Substitutions in a minibinder directed at an aminoglycoside acetyltransferase

A tyrosine on one of the target's strands stood out in the binding site, surrounded by side chains from a strand and two helices of a 65-residue minibinder. The target was aminoglycoside 6'-N-acetyltransferase I from Clostridiaceae. Every structure and every verdict on binding came from computation rather than measurement.

Target sequence: MGAAQCGLRKGYVEGTNSTHVGYLEAIYVIEEFLNNSIASMLCKSCEKWAMEIGCKEFASDCELTNRESLEFHLSIGFAEANRIICLTKKLIK

Starting binder: SLVVLSQSFLKELAEILGIEDPEEVLDAIRNGDISFEEVVELFEKVLERLRERGEPTPPIPVEEN

Folding the sequences together gives this model.
């Protein structure tokens, strides 16, 4: 058993050149089905959806410390595009 | 289990669950503390939040078996 969620992202997506990018938001597969065939099939369905709505690129992201997610993405054809450091500053009077 | 979450999706899940640490959300799902059916329900809740913001999303994917 497994589930996935994808969507469309407009504007800038790290590592892409399109204005409309299909985006993999979530996959969950229970341990009994961890051969990656279920997760790969779910991702391919998301890719097909993205292609049907006109996307030429498909992207995702994950926490730097989520090694399982990174390894999974690489195993199904994603390439690492960039790593970034996010910086913030509070504006308190 | 395999848990793949974008940063924005993880943030929304953490907010729904009232959890400040995103790693705790990931661990709860990995350890089976949250059942498959509960995870699917959570995914649906995040989808509803995104739809309320006017962002286009596909239908929730069908379960395999």
């Amino acid at each position: 058993m497994g589930a996935a969620q994808c969507g469309l992202r407009k504007g800038y997506v790290e590592g892409t050149n399109s204005t409309h990018v299909g985006y993999l938001e979530a996959i969950y597969v229970i341990e009994e089905f961890l051969n990656n065939s279920i997760a790969s099939m779910l991702c391919k369905s998301c890719e097909k959806w993205a292609m049907e709505i006109g996307c030429k690129e498909f992207a995702s992201d994950c926490e730097l410390t989520n090694r399982e997610s990174l390894e999974f993405h690489l195993s199904i054809g994603f390439a690492e595009a960039n790593r970034i450091i996010c910086l913030t500053k509070k504006l308190i009077k | 289990s395999l848990v793949v979450l974008s940063q924005s999706f993880l943030k929304e899940l953490a907010e729904i669950l009232g959890i400040e640490d995103p790693e705790e959300v990931l661990d709860a799902i990995r350890n089976g503390d949250i059942s498959f059916e509960e995870v699917v329900e959570l995914f649906e809740k995040v989808l509803e939040r995104l739809r309320e913001r006017g962002e286009p999303t596909p239908p929730i994917p069908v379960e395999e078996n």

The binder's first strand paired with the target strand carrying that tyrosine, Y28, while its second lay along the target's N-terminal strand. Each variant was made from, and compared with, the best design so far, the incumbent. Substitutions always refer to the binder.

S6L/P58F was a probable impairment, and a large one. Binder S6 had hydrogen-bonded to target E25, and binder P58 had rested against target C6, G7 and W49. The variant could not be placed reliably, leaving the responsible substitution unidentified.

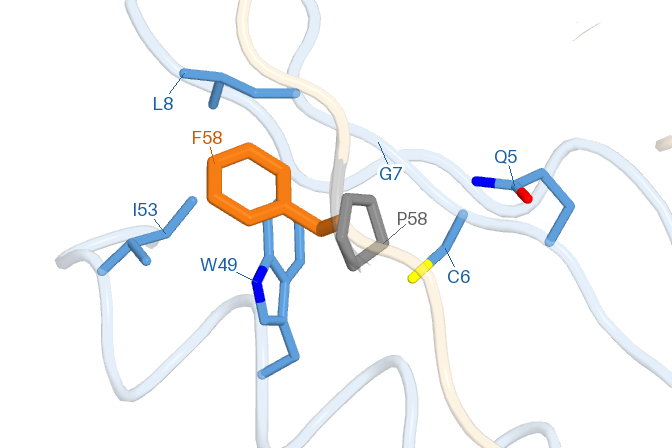
P58F, laid onto the earlier pose, with the old side chain gray, the new one orange, and target residues including C6, G7 and W49 blue. Each close-up shows one of several predicted models, with close polar atoms joined by dashes; some don't hold up in repeat predictions, and the text doesn't count them.

The V4S/P58I variant was predicted to bind about as well as the incumbent and was not kept. Serine at position 4 preserved the backbone pairing but exchanged packing against target I27, S69 and F72 for a hydrogen bond to S69. Isoleucine at 58 paired with the backbone of target C6, so gains may have offset losses.

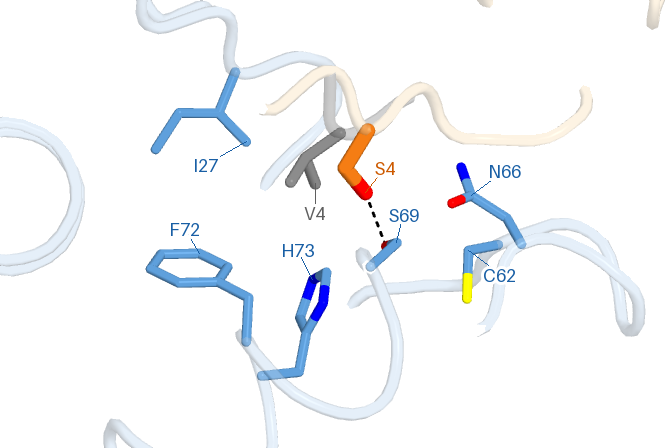
V4S beside target I27, S69 and F72.

L2F/F43V was computed to be affinity-reducing. Phenylalanine at position 2 added contact with target L34, but valine at 43, in the third helix, gave up target A3 and A26 while keeping Y28 and gaining Q5. The smaller side chain perhaps covered this surface less well.

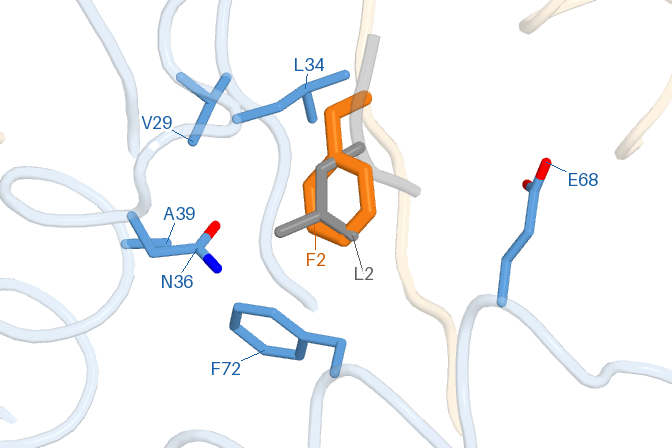
L2F near target V29, L34 and F72.

According to the prediction, S6H/P56I/T57Q/P61I bound far worse than the incumbent. It replaced the serine bonded to target E25, the prolines lying against target L8 and A4, and a threonine grazing target W49. No dependable complex emerged to separate these effects.

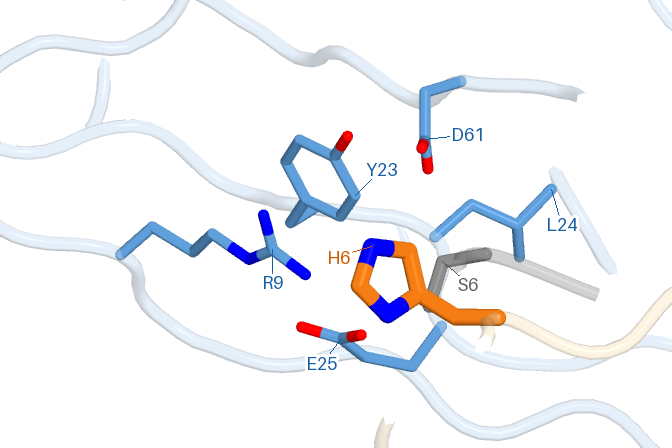
S6H near target R9, E25 and D61.

With S6N/Q7E, the binder was expected to bind much less tightly, and its placement was uncertain. Binder Q7, at the start of the first helix, had bonded through its backbone to target D61. Glutamate there may have been repelled by target D61 and E63, or asparagine may have fitted poorly where serine had sat.

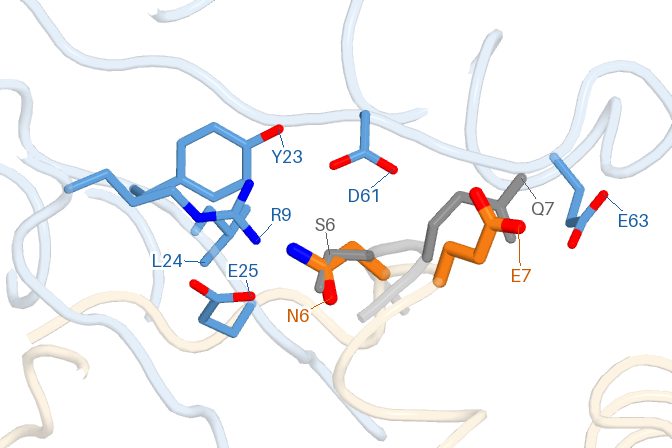
S6N/Q7E, laid onto the earlier pose, with target E25, D61 and E63.

V4A/E63Q was a probable wash and was set aside. Alanine at position 4 retained the backbone bond to target I27 and contact with F72, while the second-strand glutamate had only brushed target G2. Together with the earlier serine, this suggested that position 4 tolerated small side chains while its backbone stayed paired.

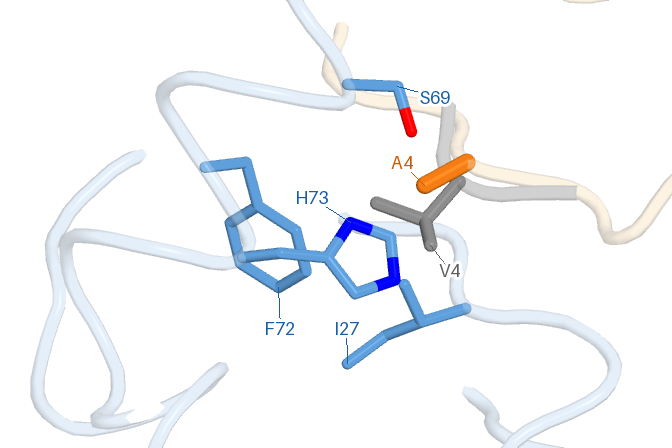
V4A beside target I27, S69 and F72.

The S6Y/E63S variant was modelled as binding far worse. Although no trustworthy structure resulted, binder position 63 had contributed little contact and had already accepted glutamine. Suspicion therefore fell on losing binder S6, whose small hydroxyl-bearing side chain seemed suited to the carboxylate of target E25.

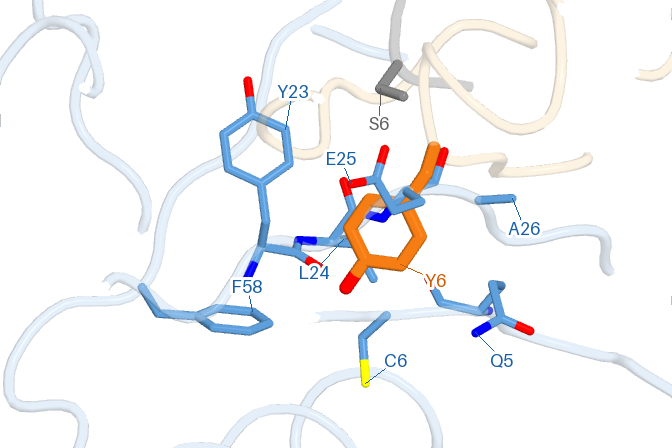
S6Y, laid onto the earlier pose, among target Y23, L24, E25 and A26.

P58Q/E64L was computed to be affinity-enhancing and became the incumbent. Glutamate at position 64 had touched target I38; leucine settled against target M41 and L42 and paired its backbone with G2. Glutamine at 58 made only light contacts. Matching a nonpolar side chain to a nonpolar helix face plausibly anchored the strand's end, although neither substitution was tested alone.

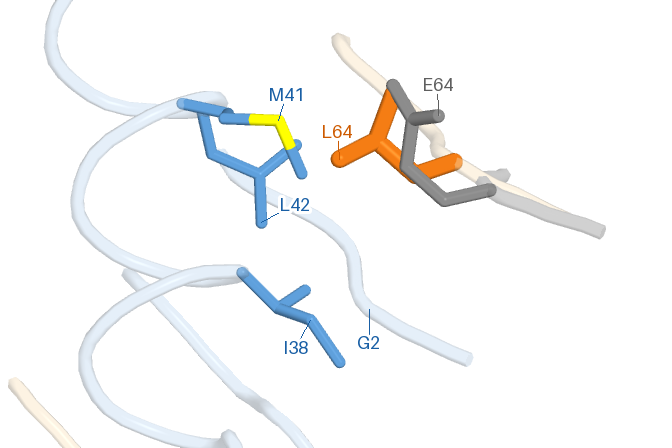
E64L with target G2, I38, M41 and L42.

The prediction placed F9N/F36I/I60V/V62I far below the incumbent. Binder F9 had covered target Q5, E25 and A26, and binder F36 had spanned the target's N-terminus, Y28 and I30. Positions 60 and 62 had met target W49 and L42, respectively. Removing both aromatic rings probably cost considerable packing, but no reliable complex was available to confirm this.

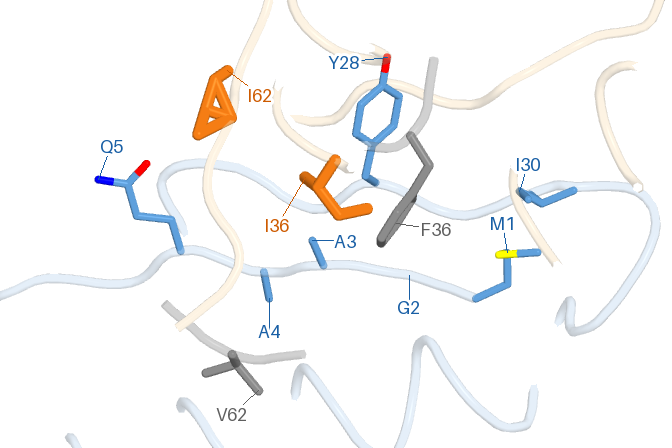
F36I/V62I near target M1, G2, A4, Y28 and I30.

With P22R/P59V, much weaker binding was expected. Arginine in the second helix scarcely reached target E63, and position 59 remained marginal to the interface. These contacts did not explain the size of the decline; losing proline's backbone restraint was one possibility.

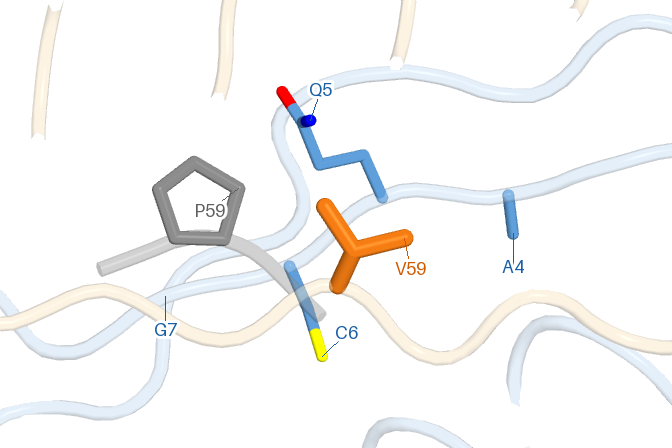
P59V alongside target Q5, C6 and G7.

Q7L/L26Q/V39L/F43K probably impaired binding severely. Leucine at 7 added packing across target D61, C62 and E63, while positions 26 and 39 kept their previous partners. Lysine at 43 retained target Y28 but lost Q5 and A26, suggesting that a flexible, charged chain replaced the ring poorly. Binder E23 also approached the like charge of target E63.

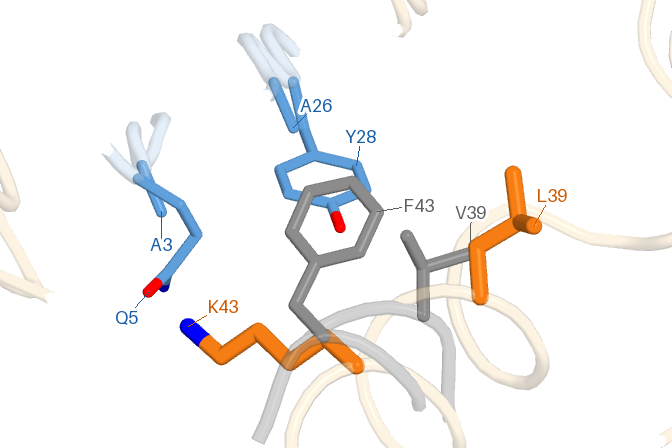
F43K/V39L facing target Q5, A26 and Y28.

The L26Y/P56V/T57E/P59V variant was predicted to bind better and was carried forward. Leucine at 26, in the second helix, had hardly reached target N66; tyrosine hydrogen-bonded to both N66 and target E63, apparently suiting this polar patch through its length and hydroxyl. Glutamate at 57 kept its backbone bond to target L8 and added contact with K10, while both valines remained peripheral. Credit could not be divided, but P59V was evidently tolerable in this combination.

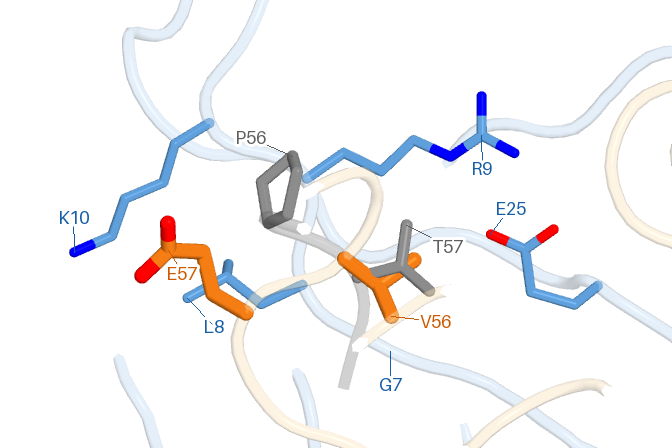
T57E/P56V near target L8, R9, K10 and E25.

Q7R/S8R/E63V/L64N was computed to be affinity-neutral and was not retained. Arginine at 7 preserved the packing there, and position 63 stayed peripheral. Arginine at 8 approached the positive target R9, while asparagine at 64 lost target I38 and M41 but kept L42 and the backbone bond to G2. The contacts left unclear why these apparent drawbacks cost so little.

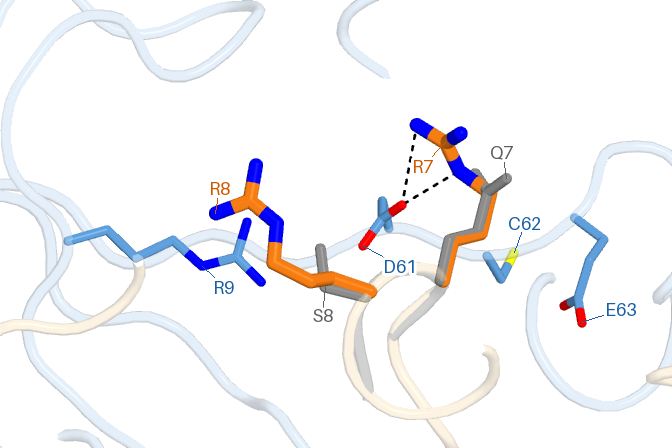
Q7R/S8R beside target R9, D61, C62 and E63.

According to the prediction, V39S/F43Y/E57R/Q58F bound far worse than the incumbent. Positions 57 and 58 both lost their backbone bonds to target L8, and the new arginine formed a salt bridge with target E25 but lay near the like charge of R9. Serine at 39 still touched target Y28. Tyrosine at 43 lost target A26, as valine and lysine had, offering another possible cause.

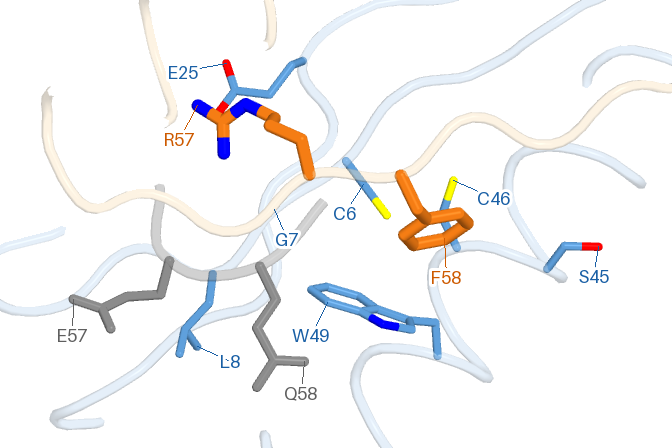
Q58F/E57R, with the old binder laid onto the new pose, near target L8, E25 and W49.

With L50G/E57D/V59L/I60L, the binder was expected to bind about as tightly, so the incumbent stood. Glycine at 50 gave up a faint contact with target E25. The second strand appeared to slide: position 57 lost its pairing with target L8, position 59 moved toward target A3, and position 60 paired with target A4 instead of C6. New packing against target S45 and C46 may have compensated.

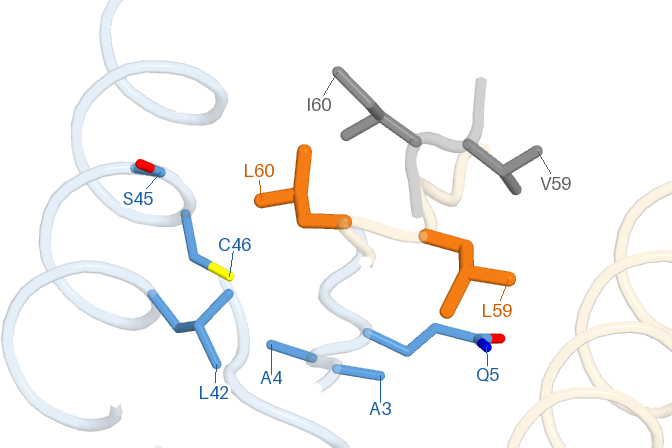
I60L/V59L, with the old binder laid onto the new pose, near target A4, S45 and C46.

L47A/I60L was a probable improvement and replaced the incumbent. Alanine at 47, in the third helix, withdrew from target E25 and mostly from Q5, while leucine at 60 kept isoleucine's contacts with target C6 and W49. Binder F43 gained target I27, perhaps because a smaller neighbour let its ring settle, though the contacts gave no firm explanation.

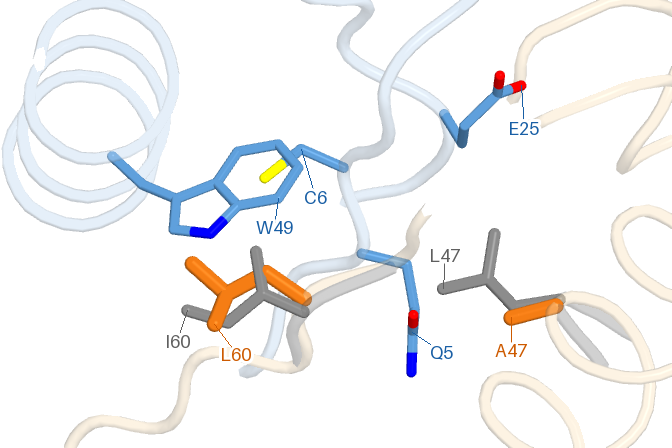
I60L/L47A with target Q5, C6, E25 and W49.

The S1F/I29Y/E57P/Q58F variant was modelled as binding far worse. The new rings at positions 1 and 29 both met target Y28, but positions 57 and 58 lost their pairing with target L8, and 58 paired with C6 instead. Proline lacks a backbone hydrogen to donate and may have disturbed the strand, although an earlier slip had been tolerated.

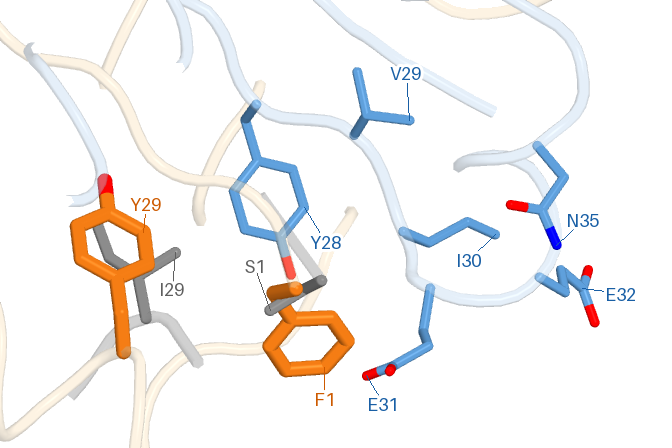
S1F/I29Y near target Y28, I30 and E31.

The best design was therefore the L47A/I60L variant, which also carried P58Q/E64L and L26Y/P56V/T57E/P59V. It had a confidently modelled interface and was predicted to bind far better than the starting binder.

Final binder: SLVVLSQSFLKELAEILGIEDPEEVYDAIRNGDISFEEVVELFEKVAERLRERGEVEQVLPVELN

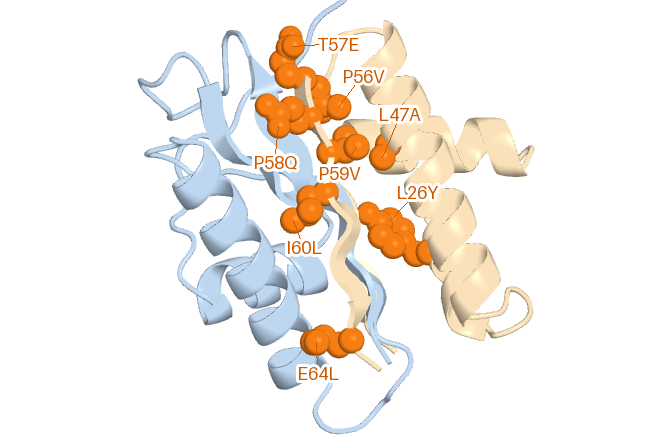
The final complex, with the target pale blue, the binder pale orange and side chains differing from the start as orange spheres.

Overall, the predictions favored a binder that paired with two target strands: binder positions 2, 4 and 6 with target V29, I27 and E25, and positions 57, 58, 60, 62 and 64 along target L8 to G2. They favored serine at 6 beside target E25, and phenylalanines at 9, 36 and 43 over the surface around target A26 and Y28. Improved designs brought tyrosine at 26 to target E63 and N66, leucine at 60 to W49, and leucine at 64 to M41 and L42, with a small residue at 47. Binder positions 4 and 63 were permissive, and 64 accepted asparagine. Since substitutions always came in groups, individual preferences remained inferences, but the predictions argued against replacing binder S6, exchanging the interface phenylalanines, or combining phenylalanine at 58 with arginine or proline at 57.